# A nanobody against a bacterial glutaredoxin

The target was a bacterial glutaredoxin, a member of a family of small thiol-disulfide exchange proteins. The site combined loop residues with parts of neighboring helices.

Target sequence: MSKKVYVYALSTCVHCKNTKKFLEEEGIEYDHVDVDQLTGDEREKVVNEIKEYNPKLSFPTLVVDGEKVIVGLQKDEIKEACGK

Starting nanobody: EVQLVESGGGLVQAGDSLRLSCTASGRTSSIYAVAWFRQAPGKEREFVSVIILIIDAIDYADSVRGRFSISADSAKNTVYLQMNSLKPEDTAVYYCAVREDAGYGDVRDENVYDHWGQGTQVTVSS

Predicted complex (target, then binder):
Amino acid sequence: MSKKVYVYALSTCVHCKNTKKFLEEEGIEYDHVDVDQLTGDEREKVVNEIKEYNPKLSFPTLVVDGEKVIVGLQKDEIKEACGK
Amino acid sequence: EVQLVESGGGLVQAGDSLRLSCTASGRTSSIYAVAWFRQAPGKEREFVSVIILIIDAIDYADSVRGRFSISADSAKNTVYLQMNSLKPEDTAVYYCAVREDAGYGDVRDENVYDHWGQGTQVTVSS
Repeated sequence: MSKKVYVYALSTCVHCKNTKKFLEEEGIEYDHVDVDQLTGDEREKVVNEIKEYNPKLSFPTLVVDGEKVIVGLQKDEIKEACGK
Repeated sequence: EVQLVESGGGLVQAGDSLRLSCTASGRTSSIYAVAWFRQAPGKEREFVSVIILIIDAIDYADSVRGRFSISADSAKNTVYLQMNSLKPEDTAVYYCAVREDAGYGDVRDENVYDHWGQGTQVTVSS
């Protein structure tokens, strides 16, 4: 059973780039959004989504199966949540 | 290096409004977030409001939510703090601070900020 990982990111954030690289290296499927590349109402909606998961508004914020929130590149925590 | 100048402080009565300005100069192209903090005599410096410029994300301390609003004018390299319905407990030195890096630190934590202004005094009398 595969886990669904969603990454809230900024396109210019080094930690976000490293997190995407780590997920790819581990063979973990993920989707993402680069919030800084959104505009208007869409960006506002996504910012509000992030606040519900991570009120500190820090990046990256990972959400596994819409439930588990992981802030930053926490390699062991990510592997555990994804059954690696 | 970024340099910050606050202005707009003063003495007002309870219920009045003030607008603070924070104008940035120098290397302003790399500013990620601008925040306001305040420090009353004998108290620790506390978070007031923040704007994350690249994504237009805004947050406020609970004590000022609904009364204060933060905005930015990028053409003037200036961030404003509109303070309405002022109370004596809002009396403090107000500082603006700039964070250049998007790292994973909490934008409400004063320790993640790289540059600080000298502060502007706001005094609210009853």

Numbering runs sequentially along each chain, without an antibody scheme. All structures and effects on binding described here came from computational prediction, with no laboratory testing.

The target's loops supplied Leu10, Thr12, Cys13, Pro55 through Pro60, and Gly72; its helices supplied His15, Val35, Asp36, Arg43, Val47 and Lys51. Every substitution was made in the nanobody, on the best design so far, called the template.

## CDR3 beside the target's Lys56 and His15

The first variant, D106T, replaced an aspartate resting against the target's Lys56. It ranked lower, and no reliable complex emerged. A branched threonine may have fitted less well alongside the lysine.

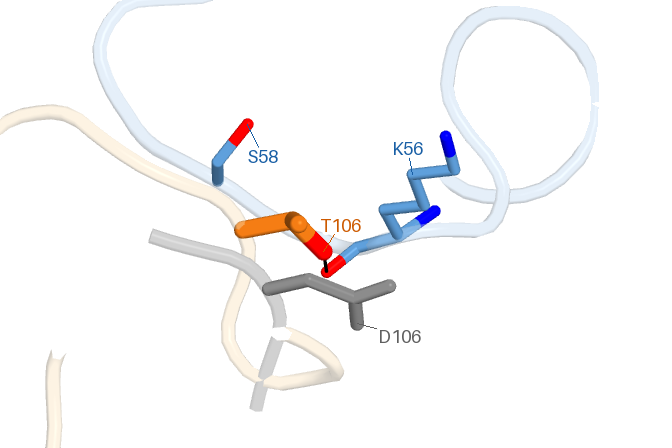
D106T near the target's Lys56 and Ser58, with the old side chain gray, the new one orange and target residues blue. Only one of the repeated predictions is pictured each time, with dashes for its possible hydrogen bonds; a bond that most other predictions lack is treated as absent in the text.

D106P removed the same aspartate and was computed to be unfavorable. The binding arrangement was uncertain; proline may have constrained the loop while offering little reach toward the lysine.

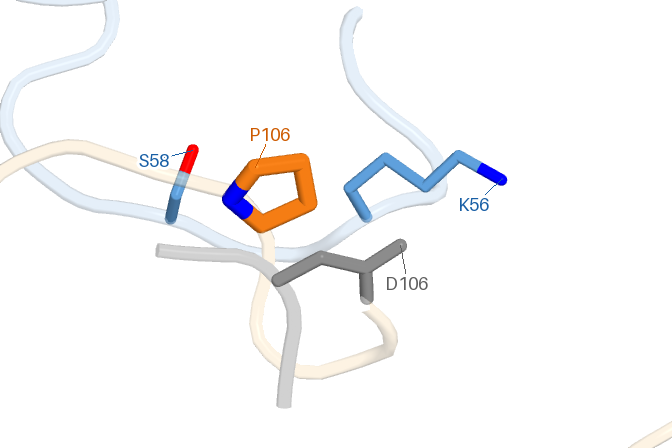
D106P with the target's Lys56 and Ser58.

Y104K exchanged the tyrosine lying against the target's His15 for lysine. This was expected to hurt, and the nanobody could not be placed reliably. A flexible, charged chain was probably a poor cover for the histidine ring.

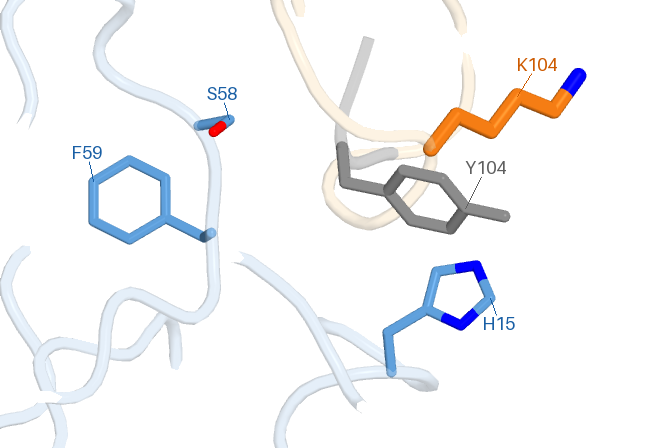
Y104K with the target's His15, Ser58 and Phe59.

Y104L put leucine in place of that tyrosine and left the ranking about level, so the starting design remained the template. Leucine met the target's His15 and Gly72, suggesting that nonpolar bulk could serve without an aromatic ring.

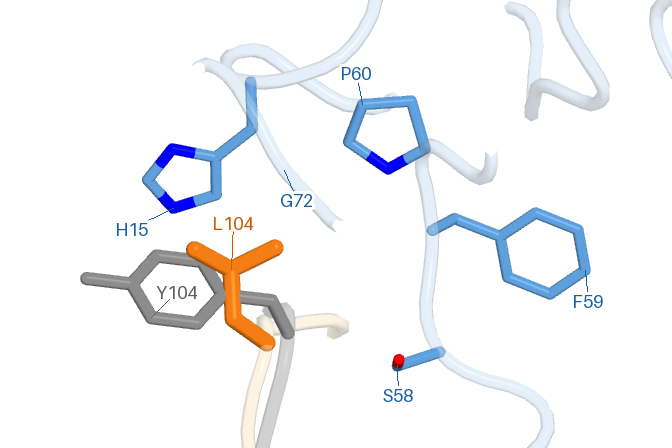
Y104L with the target's His15, Ser58, Phe59, Pro60 and Gly72.

## CDR2 along the helices, and the adjoining CDR3

I54L+I58T+D59L+G105S altered both loops. The nanobody's Ile54 lay against the target's Asp36 and hydrogen-bonded through its backbone to Arg43, while Ile58 made a backbone hydrogen bond to Lys51. Its Asp59 and Gly105 only grazed the target's Pro55 and Ser58, respectively. The variant ranked higher and became the template.

Positions 54, 58 and 105 kept their contacts, and the new Leu59 settled against the target's Leu57. The nanobody's Ile55 gained a backbone hydrogen bond to the target's Arg43 and its Arg108 reached Lys56, although its Asp56 lost a salt bridge to Arg43. Pairing two leucines plausibly helped, but no single substitution could be credited.

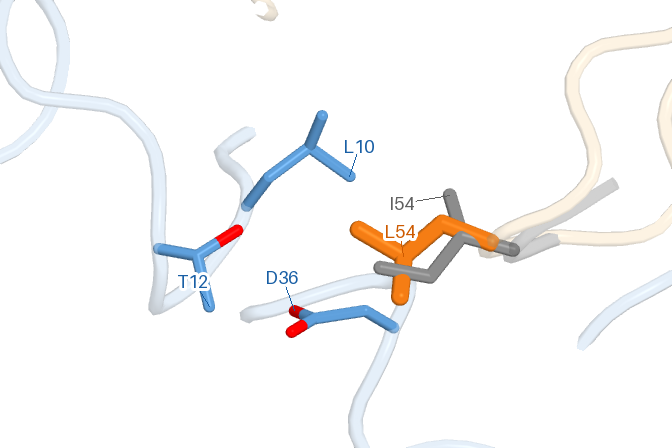
I54L with the target's Leu10, Thr12 and Asp36.

D106T was made on this template too, where the aspartate still met the target's Lys56. It was again computed to be unfavorable and gave no dependable complex, suggesting that the earlier changes had not relieved the local requirement.

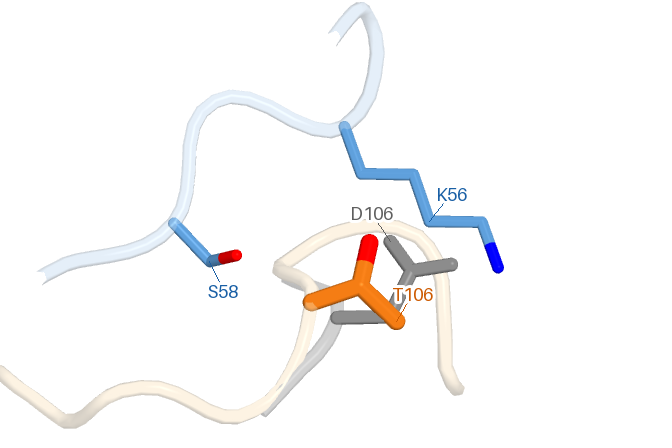
D106T with the target's Lys56 and Ser58.

V107L lengthened a valine that only brushed the target's Lys56. It was expected to help and was carried forward. Leucine made no persistent target contact, and the nanobody lost both Leu54's hydrogen bond to Arg43 and Arg108's contact with Lys56. The contacts did not explain the gain.

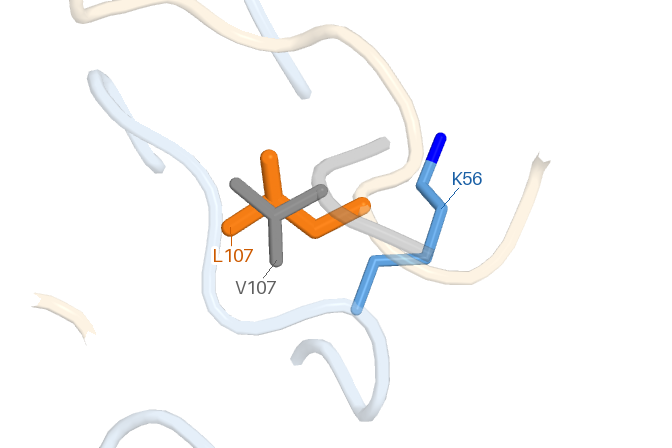
V107L with the target's Lys56.

## The patch around the target's Val35 and Phe59

In I55M+G103T+S105A+R108F, the replaced Ile55 had nestled among the target's Leu10, Val35, Asp36, Arg43 and Phe59, with a backbone hydrogen bond to Arg43. Gly103 had bonded backbone to backbone with the target's Phe59, while Ser105 and Arg108 lightly touched Ser58 and Lys56. The variant ranked far lower, with no credible placement. Reshaping the isoleucine or crowding the glycine's position could each have been responsible.

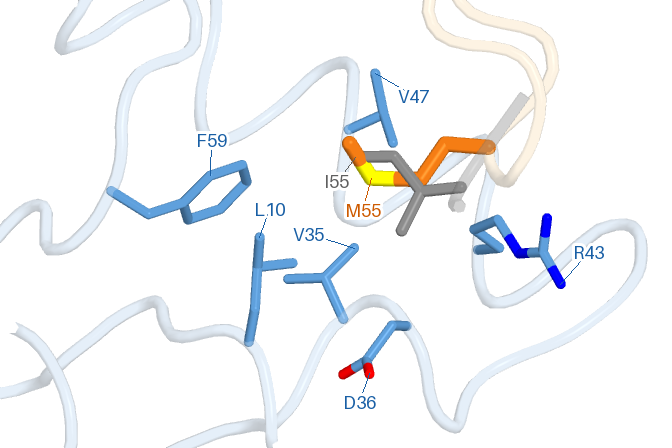
I55M with the target's Leu10, Val35, Asp36, Arg43, Val47 and Phe59.

I55Y+S105Q enlarged the same isoleucine and the serine near the target's Ser58. The pair was computed to be strongly unfavorable, and the complex was unresolved. Tyrosine may have been too large for the patch, though glutamine could also have interfered.

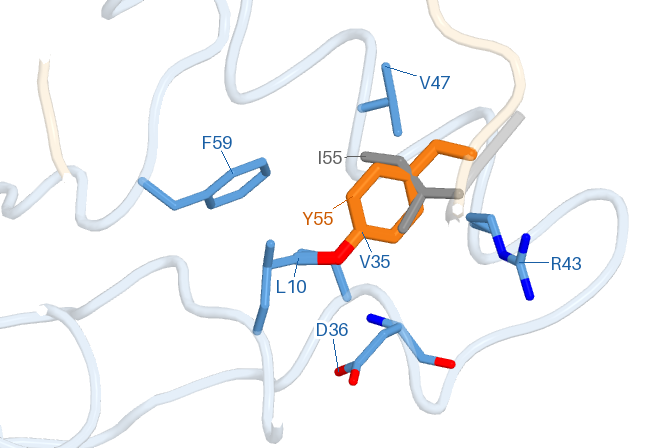
I55Y with the target's Leu10, Val35, Asp36, Arg43, Val47 and Phe59.

## The loop bearing the target's Leu10 and Cys13

Y32T+L107Y changed a CDR1 tyrosine resting on the target's Leu10 and a CDR3 leucine with no regular partner. It was expected to hurt greatly. Thr32 made no lasting contact, and Tyr107 only skimmed the target's Leu57. The nanobody's Ala102, Gly103 and Tyr104 also lost their respective links to Cys13, Phe59 and Gly72. Either substitution may have shifted CDR3.

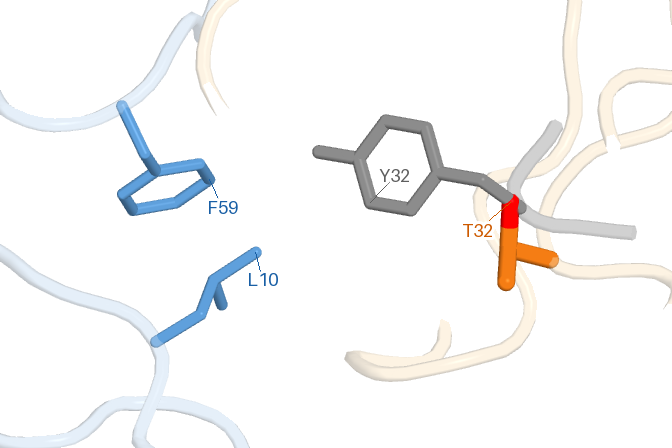
Y32T with the target's Leu10 and Phe59.

A102I enlarged an alanine touching the target's Cys13. The variant was computed to be roughly neutral and was not kept. Isoleucine reached the target's Leu10 as well as Cys13, so there appeared to be room here but little reward for filling it.

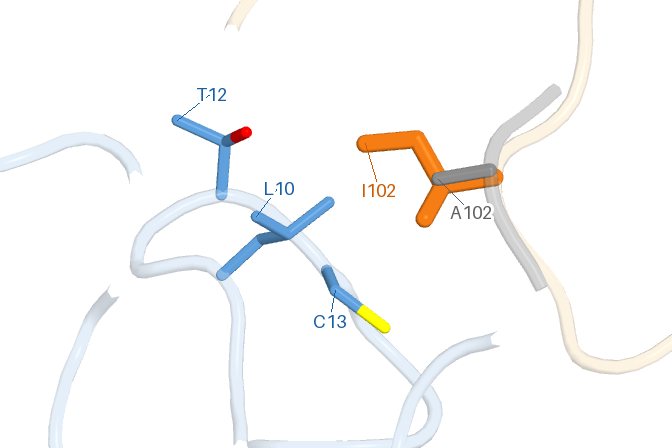
A102I with the target's Leu10, Thr12 and Cys13.

## The flanks of CDR3 and the contacts of both loops

R99L+L107V replaced two residues that had no steady contact with the target, restoring the original valine at 107. It ranked higher and became the template. Leu99 stayed clear of the target, while Val107 brushed its Lys56. The nanobody's Leu54 gained contact with Leu10 and recovered its hydrogen bond to Arg43, and Arg108 returned to Lys56. Meanwhile Ala102 left the target's Cys13, and Tyr104 lost its Gly72 contact and a backbone hydrogen bond with Phe59.

Only R99L distinguished this design from the lower-ranked template that preceded V107L. Leu99 therefore seemed beneficial, perhaps by influencing the shape of CDR3.

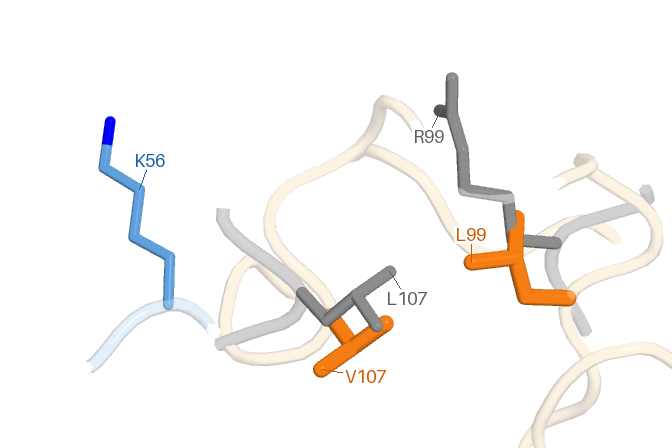
L107V and R99L with the target's Lys56.

L54K+T58Y+G103W+V107Q replaced the leucine on the target's Leu10 and Asp36, the threonine bonded to Lys51, the glycine bonded to Phe59 and the valine near Lys56. The ranking fell sharply. Lys54 and Tyr58 retained the backbone hydrogen bonds to the target's Arg43 and Lys51, but Lys54 lost the leucine's packing. Trp103 lay against His15 and no longer bonded to Phe59. Gln107 hydrogen-bonded to the target's Leu57 backbone, and the nanobody's Leu59 reached Lys56. These additions apparently did not offset the losses.

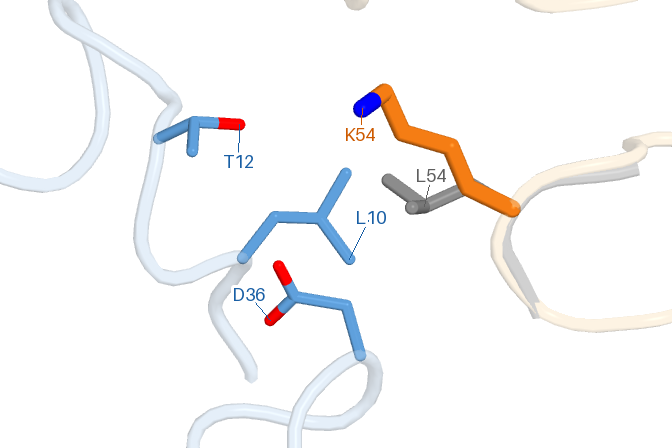
L54K with the target's Leu10, Thr12 and Asp36.

I55Y+Y104I changed the isoleucine among the target's Val35, Asp36, Arg43 and Phe59, along with the tyrosine on His15. It was computed to be highly unfavorable and yielded no trustworthy complex. Since leucine had been tolerated at 104, suspicion fell on Tyr55, although isoleucine's different branching might also have mattered.

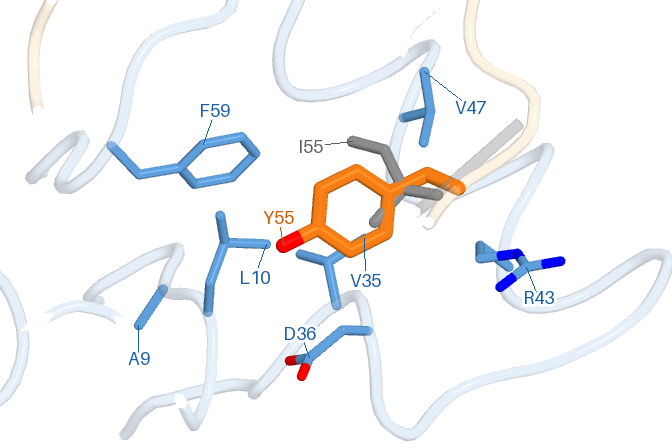
I55Y laid onto the earlier design's pose, with the target's Ala9, Leu10, Val35, Asp36, Arg43, Val47 and Phe59.

Y104F+D106S trimmed the side chains contacting the target's His15 and Lys56. The combination was expected to hurt severely, and its placement was uncertain. Earlier results at 106 made serine the likelier cause, but phenylalanine was never tested alone.

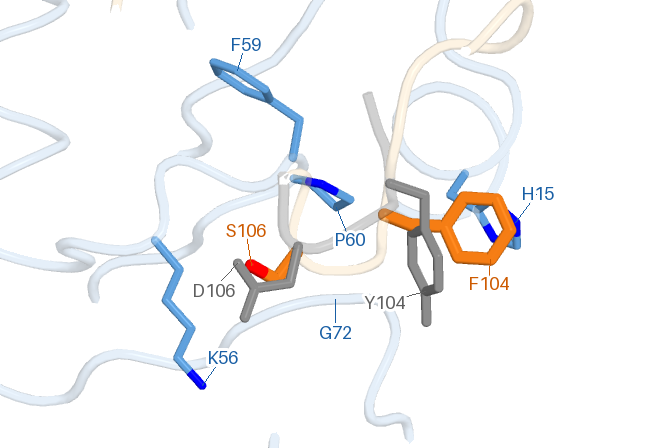
Y104F and D106S with the target's His15, Lys56, Phe59, Pro60 and Gly72.

D106Y+R108A replaced two residues that both lay against the target's Lys56. It ranked about the same, and the template stood. Tyr106 maintained the contact, whereas Ala108 made none consistently. A ring lying along the lysine could apparently replace the aspartate in this pairing, so negative charge was not essential.

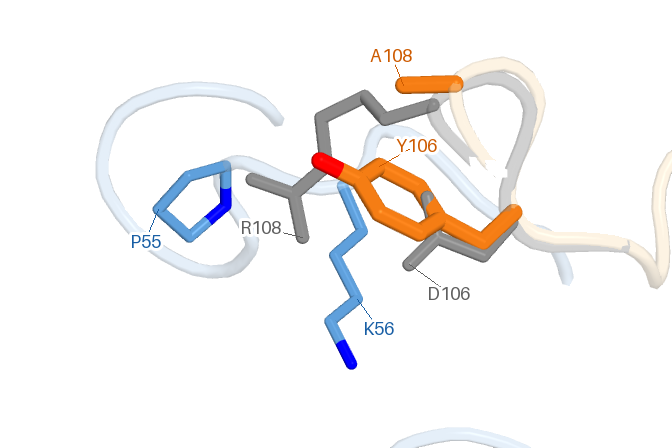
D106Y and R108A with the target's Pro55 and Lys56.

## What the target asks of a binder

The best design carried I54L+I58T+D59L+R99L+G105S. It ranked far higher than the start, and its interface was predicted with moderate confidence.

Final nanobody: EVQLVESGGGLVQAGDSLRLSCTASGRTSSIYAVAWFRQAPGKEREFVSVIILLIDATLYADSVRGRFSISADSAKNTVYLQMNSLKPEDTAVYYCAVLEDAGYSDVRDENVYDHWGQGTQVTVSS

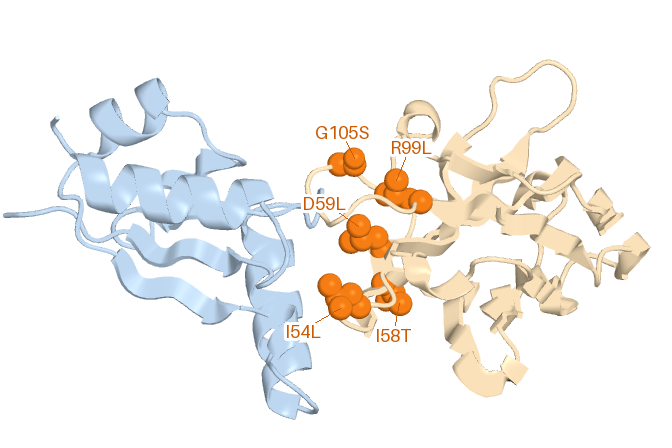
The final complex, with the target pale blue, the nanobody pale orange and side chains differing from the start as orange spheres.

The predictions favored a largely aliphatic CDR2. Its Ile55 occupied the target's Val35 and Phe59 patch, Leu54 covered Leu10 and Asp36, Ile52 and Leu59 met Leu57, and Ala57 touched Val47. The backbone at nanobody positions 54, 55 and 58 hydrogen-bonded to the target's Arg43 and Lys51. From CDR1, Tyr32 added cover for Leu10.

In CDR3, the predictions favored keeping Gly103 for its backbone bond to the target's Phe59, tyrosine or leucine at 104 against His15, and aspartate at 106 against Lys56, with tyrosine tolerated there alongside R108A. Away from the contacts, leucine was preferred to arginine at 99.

They argued against lysine at 104 and threonine or proline at 106. Replacing Ile55, Gly103 or Tyr32, or placing serine at 106, also looked risky, although that evidence came only from combined substitutions.